The binder covers a long surface of the SprT-like protein from Bacillota: an exposed strand edge, a neighboring pocket, and a second strand edge near the C-terminus, with arginines scattered around them.

The target's sequence is: MDQQQLQLLTESISRDFFHKPFRHTARFNSRLKTTGGRYLLRSHDIEINPKQYEIFGEEALVSIIKHELVHYHLHIESRGYKHRDPEFRQLLEEVGGARFCQSLPGAIRKEAYKHLYKCTDCNVSFKRKRRVNTAKYVCGRCRGKLIHIISE

We start from this 86-residue minibinder: QPPMSKEELRRRLERILEESARTGEKIEESEAFQQLLDDYEDYRAENPEEDEEDEDEDGEEVLDFISANGLIRRLGLDDYLDFVPQ

Predicted complex (target, then binder):
Amino acid sequence: MDQQQLQLLTESISRDFFHKPFRHTARFNSRLKTTGGRYLLRSHDIEINPKQYEIFGEEALVSIIKHELVHYHLHIESRGYKHRDPEFRQLLEEVGGARFCQSLPGAIRKEAYKHLYKCTDCNVSFKRKRRVNTAKYVCGRCRGKLIHIISE
Amino acid sequence: QPPMSKEELRRRLERILEESARTGEKIEESEAFQQLLDDYEDYRAENPEEDEEDEDEDGEEVLDFISANGLIRRLGLDDYLDFVPQ
């Protein structure tokens, strides 16, 4: 999907679900990492993380567009447009938008790891850049004890 | 009222993650987590240059649509993605 296709999709969602025109720009921003999308308060533009479409498909993309259009329309109309505002929550529910975007699978960054941990109960291994306090933490899958496998 | 500090937000998220691990309840469904996100957004409004990984080059004020794991990473609690406290 290219930028023009994203723009047309955003305009169609705005028309079909909000019954209002989208008059600004929707674009992909490949630098987004922890964010599925963002609404830009000065320009009124919408930016989408392309990885959300690449990994989760059109359903995820539509969900993010709906979320950002709730911000857009409420903000332009001088209504409560922040997540905490009741007007945001109400309109988001009406259009079937999501409160949180889907979490990208462990593809945020691939970095060299220095430490390897293993759960003594389920035998799953975990790679980490920094040391984990195994006296405080246990395996998130089975709550078994973690052992540090010496990797240096 | 001044926004909550990053350290206070982190400690609140730790408690939410611990409760979720104990009960099995998803944090996305928790009112406490939704309130934490609201308070985090207030913190970010006062500290716009804190998270360089998602920084807009134009410096324009933005509203970010983040995932639960995204907030965990932004608050430095990455270990909770694979581990839980005892």

All structures here are computed rather than measured, so every effect on binding is a prediction. Each design makes swaps in the incumbent, the best binder so far.

## Design 1

Problem: After Q34→Y, F65→H and I72→G, how well does this binder bind?

Solution: Probably less well than before, so the swaps are dropped. Binder Y34 still touches target F100, and H65 stays in the pocket formed by target I64, H67, F100 and C101. Binder position 72 has no lasting target contact either way. Glycine there may destabilize its helix, but that swap is not isolated.

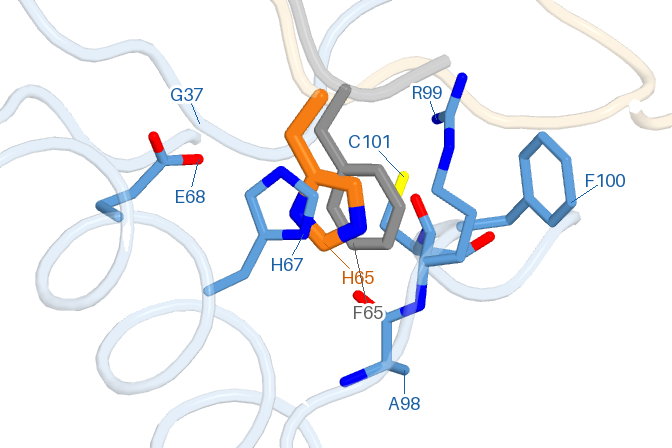
F65→H, with the old side chain gray, the new one orange, and target residues, including H67, F100 and C101, blue. In every panel, a dashed line is a polar contact in that particular model; the text counts only contacts that most of the models share.

## Design 2

Problem: Say whether F65→H alone raises binding.

Solution: It doesn't; predicted binding is flat, and the incumbent stays. Histidine keeps much of phenylalanine's packing and adds hydrogen bonds to the backbone of target A98, R99 and C101, perhaps just repaying the cost of burying a polar ring. The previous loss therefore probably involves the other swaps.

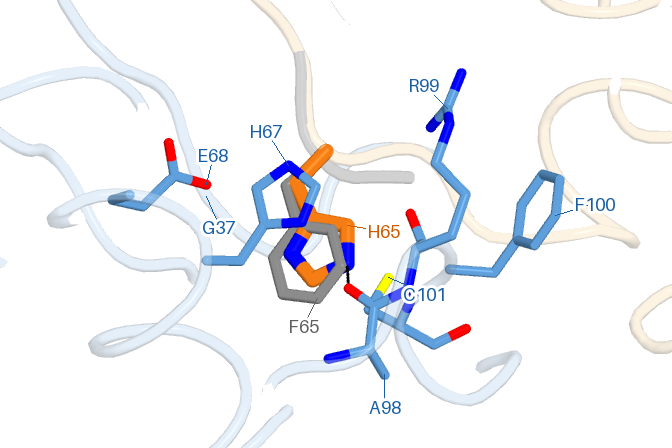
F65→H among target G37, H67, A98, R99, F100 and C101.

## Design 3

Problem: What do D39→T, D51→A and D64→H do to the strength of the complex?

Solution: Nothing notable is predicted, and none is kept. Binder D39 and D64 give up salt bridges to target R84 and R38 respectively, while position 51 has no stable contact to lose. Neither bridge seems essential.

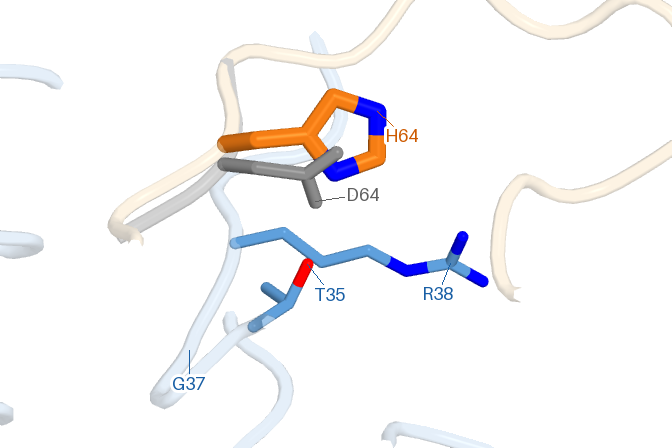
D64→H beside target T35, G37 and R38.

## Design 4

Problem: Explain what S67→G and D79→E do to binding.

Solution: They leave modelled binding unchanged and are set aside. Glycine loses serine's fit against target C101 and S103, while the longer acid trades a salt bridge with target R128 for contact with V132. These changes may be minor or may cancel.

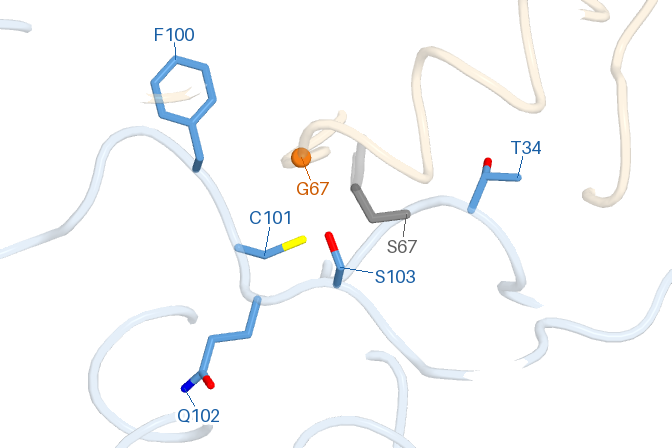
S67→G near target T34, F100, C101 and S103.

## Design 5

Problem: After D56→E, how well does this binder bind?

Solution: Probably about as well as before, so D56 stays. That loop aspartate lies near target E47, another negative charge. Glutamate escapes the pairing but finds no regular partner, suggesting that the repulsion costs little.

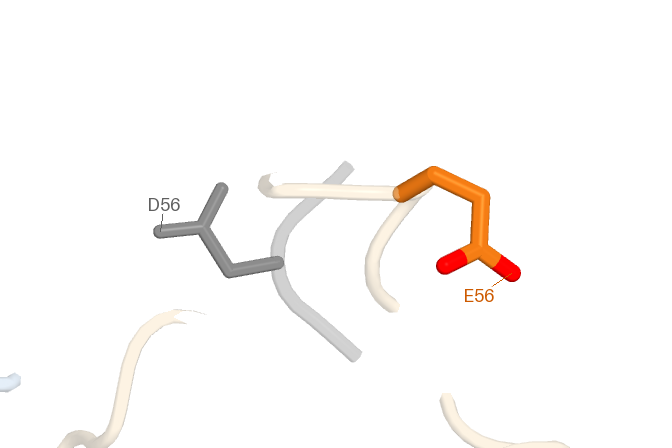
D56→E, with the old binder laid onto the new pose and no target residue close enough to draw.

## Design 6

Problem: Say whether D56→F with D82→W raises binding.

Solution: It doesn't; predicted binding falls sharply, and both are discarded. This binder cannot be placed reliably, so its contacts are unknown. In the incumbent, D82 rests against target F126, pairs with R128 and bonds to the backbone of G140. Tryptophan may disrupt that arrangement, though the loop phenylalanine could also be responsible.

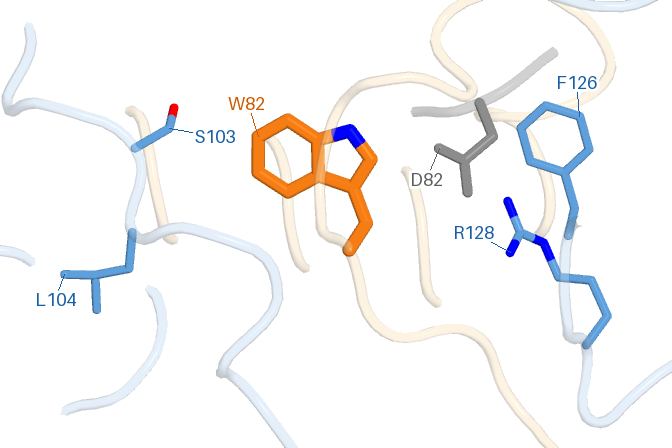
D82→W, laid onto the earlier design's pose, near target S103, L104, F126 and R128.

## Design 7

Problem: What do L37→I, D42→W and P85→W do to the strength of the complex?

Solution: They are predicted to weaken it, so the incumbent stands. Binder I37 still meets target F100, but D42's salt bridge to target R84 and P85's contact with target Y137 disappear. Neither tryptophan settles on the target, so the added bulk seems to replace nothing that is lost.

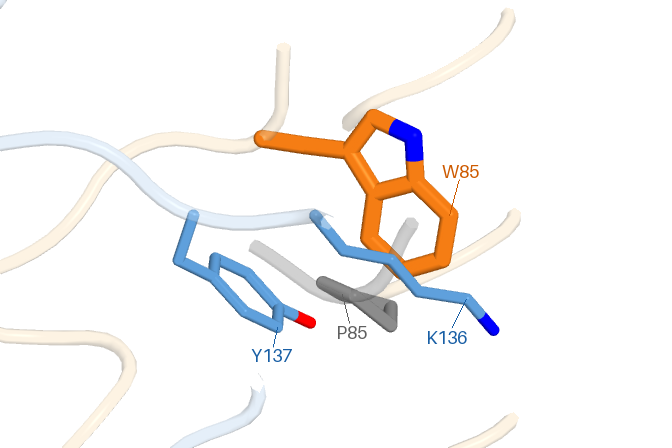
P85→W near target K136 and Y137, with the old binder laid onto the new pose.

## Design 8

Problem: Explain what R74→N does to binding.

Solution: It leaves computed binding unchanged and is not kept. Binder R74 hydrogen-bonds to target T34 and T35 but sits near the positive R38. The shorter asparagine loses both the bonds and the repulsion, which may offset each other.

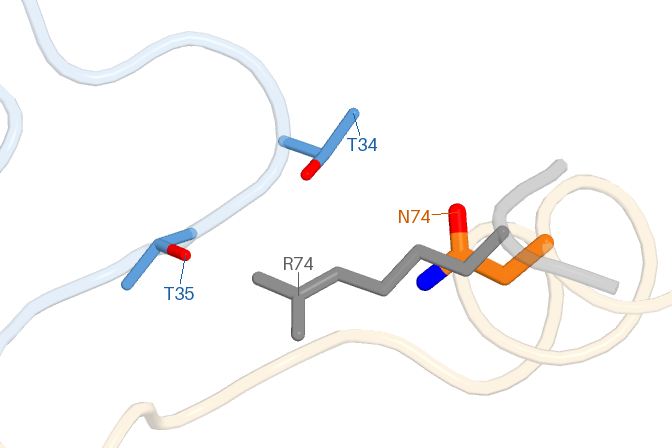
R74→N beside target T34 and T35.

## Design 9

Problem: After E60→S, how well does this binder bind?

Solution: Probably about as well as before, and E60 remains. The glutamate lies against target L40 and R42 and hydrogen-bonds to R42 and S43; serine maintains none of this. A well-connected loop residue can apparently contribute little, perhaps because water satisfies the same polar groups.

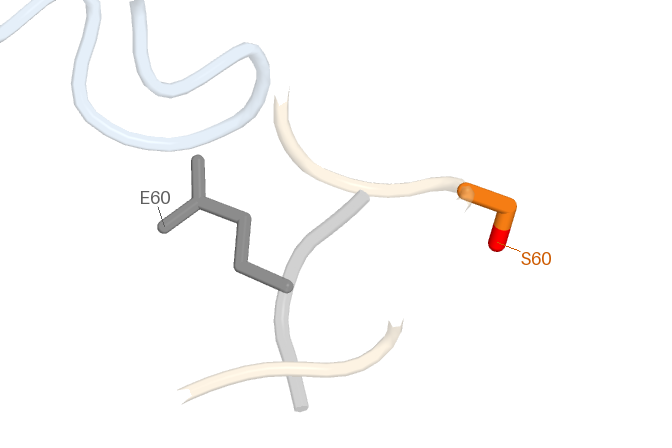
E60→S, with the old binder overlaid on the new pose and no target residue near enough to show.

## Design 10

Problem: Say whether E57→Q with V84→Y raises binding.

Solution: It doesn't; expected binding is flat, and neither is adopted. Glutamine forfeits the salt bridge to target R31. On the binder's second strand, tyrosine preserves valine's backbone pairing with target V138 and adds a hydrogen bond to G140, so a larger residue seems to fit.

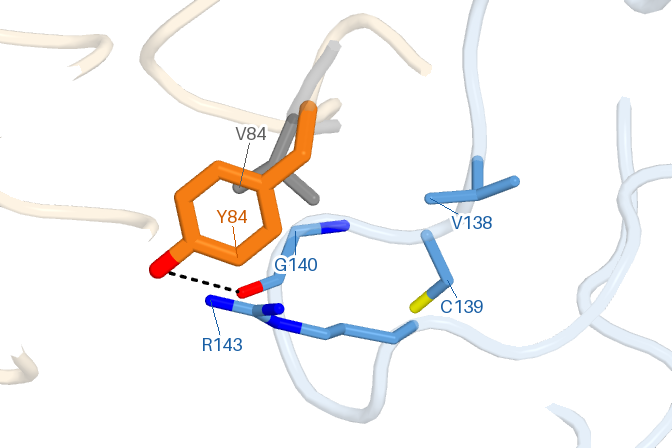
V84→Y alongside target V138, C139, G140 and R143.

## Design 11

Problem: What do D54→N and E60→W do to the strength of the complex?

Solution: Nothing notable in the prediction, so the incumbent holds. Binder position 54 lets go of target K33 and T34 but still bonds to R38, while W60 touches only target R42. Binder E53 takes over at target T34, suggesting that this acidic loop rearranges to compensate.

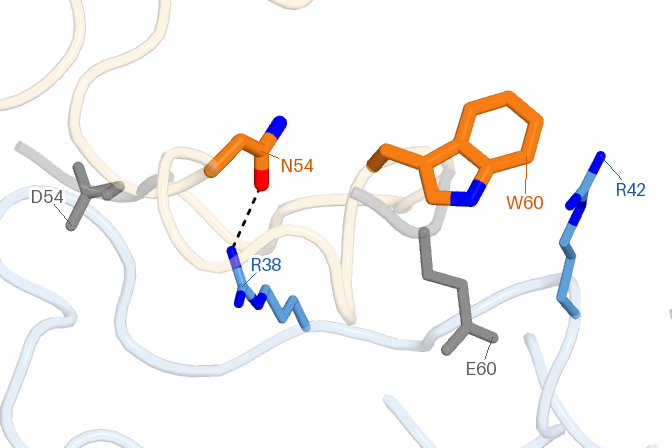
D54→N and E60→W near target R38 and R42, with the old binder laid onto the new pose.

## Design 12

Problem: Explain what D54→Q, R74→S and P85→S do to binding.

Solution: They leave predicted binding unchanged, and none carries forward. Binder positions 54 and 74 lose their hydrogen bonds around target T34, while binder D51 picks up target R38, possibly compensating. Unlike the earlier tryptophan, serine at 85 retains contact with target Y137, and it also reaches K136.

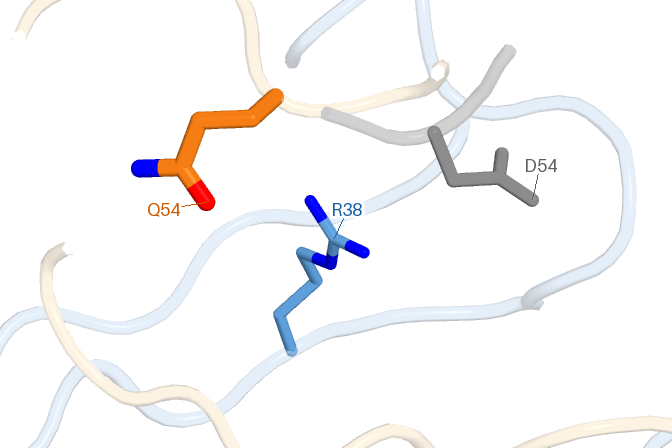
D54→Q near target R38, with the old binder overlaid on the new pose.

## Design 13

Problem: After L37→G and F65→L, how well does this binder bind?

Solution: Probably better than before, and this becomes the incumbent. Binder L65 keeps the backbone pairing with target G36 and G37 and occupies the pocket, though without touching A98 or R99. The new glycine gives up target F100, while neighboring binder D38 gains contact with target H83 and a salt bridge to R89. The helix may be settling more favorably, but neither swap can be credited alone.

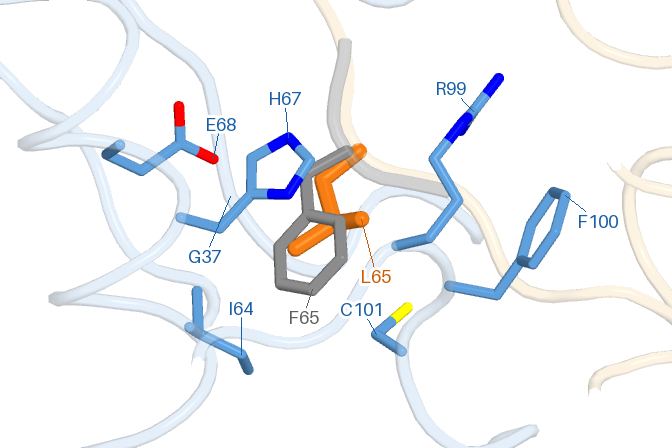
F65→L among target G37, I64, H67, F100 and C101.

## Design 14

Problem: Say whether E41→Q with S67→T raises binding.

Solution: It doesn't; modelled binding drops steeply, and both are rejected. Glutamine still touches target H83 but loses the hydrogen bond to it and the salt bridge to R99. Threonine adds contacts with target T34 and Q102. The missing charge is a plausible cause, although crowding by the branched threonine is also possible.

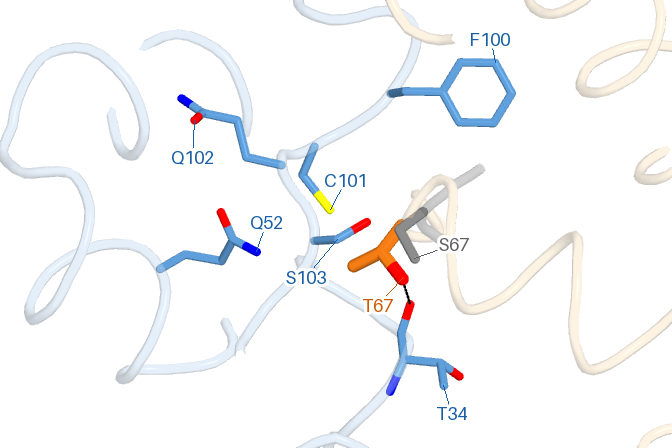
S67→T beside target T34, C101, Q102 and S103.

## Design 15

Problem: What does D56→E do to the strength of the current complex?

Solution: Nothing notable is expected, so it is not retained. The aspartate has no persistent partner here, and glutamate merely grazes target R38. Extra reach at this loop position appears to buy little.

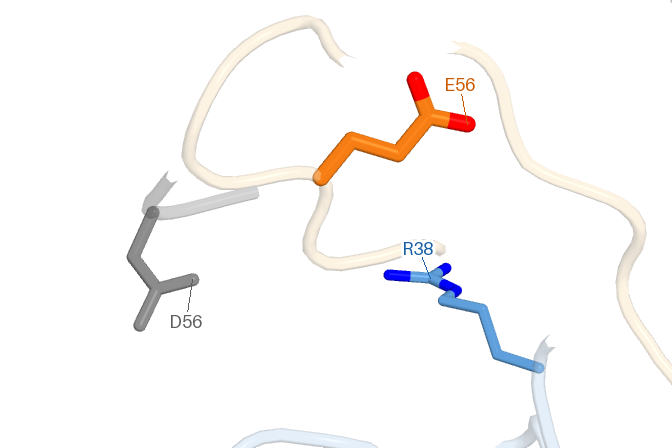
D56→E near target R38, with the old binder laid onto the new pose.

## Design 16

Problem: Explain what D38→L and E55→Y do to binding.

Solution: They greatly impair predicted binding, and the incumbent stays. Binder D38 nestles against target H83 and R84 and forms salt bridges with R89 and R99, which leucine cannot do. Binder position 55 has little contact before or after, so losing the helix's acid is the likelier explanation.

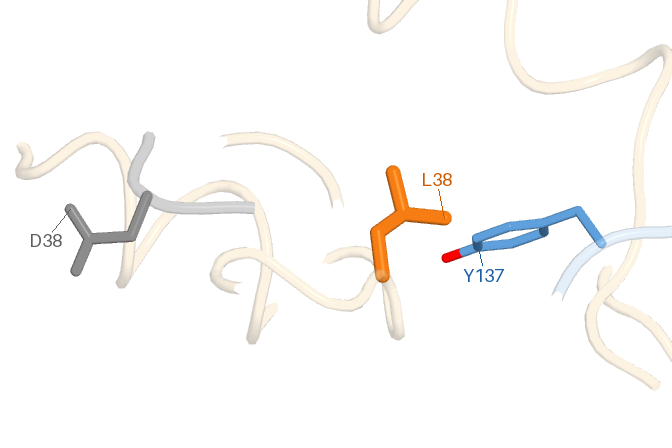
D38→L near target Y137, with the old binder overlaid on the new pose.

## Design 17

Problem: After D56→E, L65→H and A68→P, how well does this binder bind?

Solution: Probably better than before, and all three enter the incumbent. Histidine adds hydrogen bonds to target H67 and the backbone of A98, R99 and C101. Proline rests on target F100, which alanine only skims, and may stiffen the start of its helix. Binder E56 just brushes target R38 and is neutral when tried alone, so the gain probably involves histidine, proline or both.

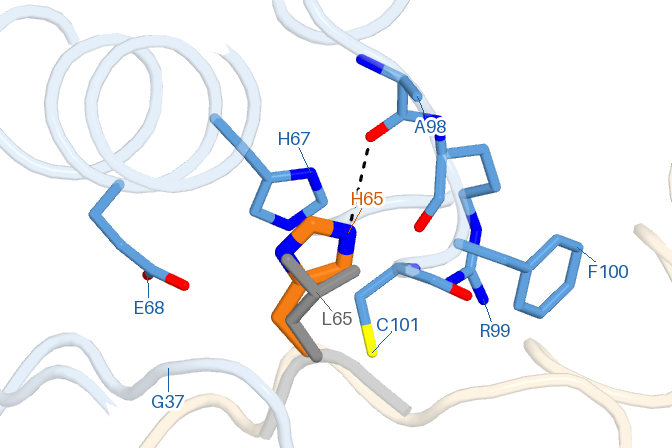
L65→H among target H67, A98, R99, F100 and C101.

## Design 18

Problem: Say whether F33→V, E60→W and D79→T raise binding.

Solution: They don't; computed binding is far lower, and all are dropped. Valine still touches target F100, tryptophan loses the contacts with target L40, R42 and S43, and threonine exchanges the bridge to target R128 for contact with Y137. Similar losses are tolerated in earlier designs, so the contacts do not readily explain so large a fall.

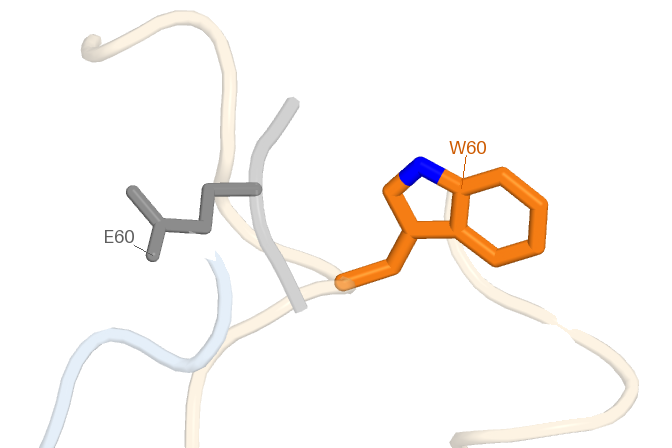
E60→W, with the old binder laid onto the new pose and no target residue within drawing range.

## Design 19

Problem: What does D64→R do to the strength of the complex?

Solution: It is predicted to strengthen it, and the swap is kept. This strand position still touches target T35, but its salt bridge with target R38 becomes a meeting of positive charges, so the local contacts do not explain the gain. Binder Q34 newly meets target R99, hinting at a wider adjustment.

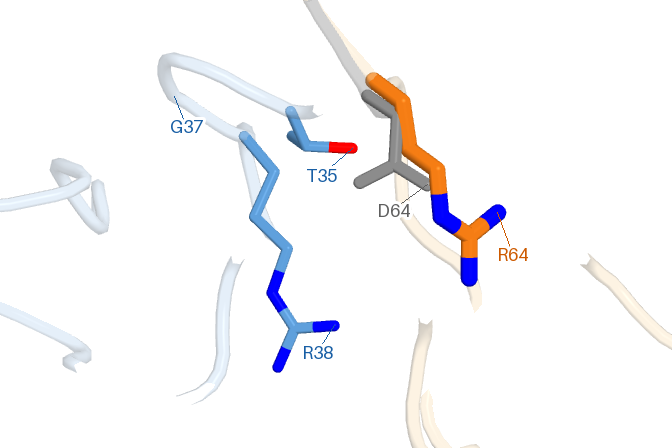
D64→R beside target T35, G37 and R38.

## What this target wants

The best binder overall is design 19, predicted to bind far better than the start. It carries L37→G, D56→E, D64→R, F65→H and A68→P.

Its sequence is: QPPMSKEELRRRLERILEESARTGEKIEESEAFQQLGDDYEDYRAENPEEDEEDEEEDGEEVLRHISPNGLIRRLGLDDYLDFVPQ

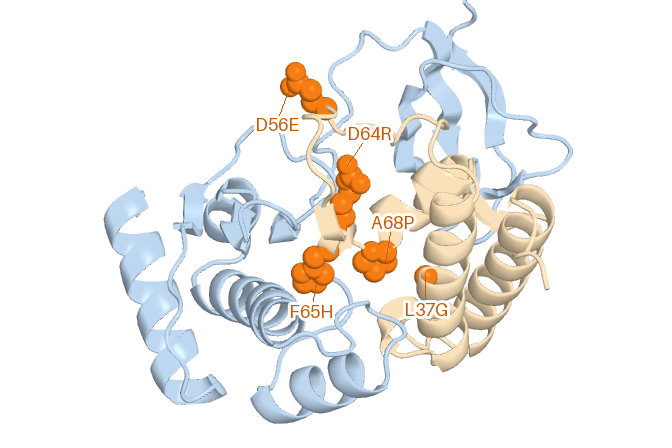
The final complex, with the target pale blue, the binder pale orange, and side chains that differ from the start as orange spheres.

The predictions favor a binder that pairs backbones at both strand edges: binder residues 61 to 65 along target G36 to L41, and binder residues 82 to 86 along target K136 to G140. Hydrophobic binder L63 and F83 support these pairings, though neither is varied. The pocket accepts phenylalanine, leucine or histidine from binder position 65, and the best combination has histidine there, glycine at 37 and proline at 68. Arginine is favored over aspartate at binder position 64, for reasons that remain unclear.

The predictions also favor keeping acids at binder positions 38 and 41, facing target H83, R89 and R99, and probably at 42 and 82, facing target R84 and R128. They argue against neutralizing those acids or placing tryptophan at binder position 42, 82 or 85, although all this evidence comes from combined swaps. The binder's acidic loop, from 51 to 60, often tolerates change, but no swap confined to it improves predicted binding.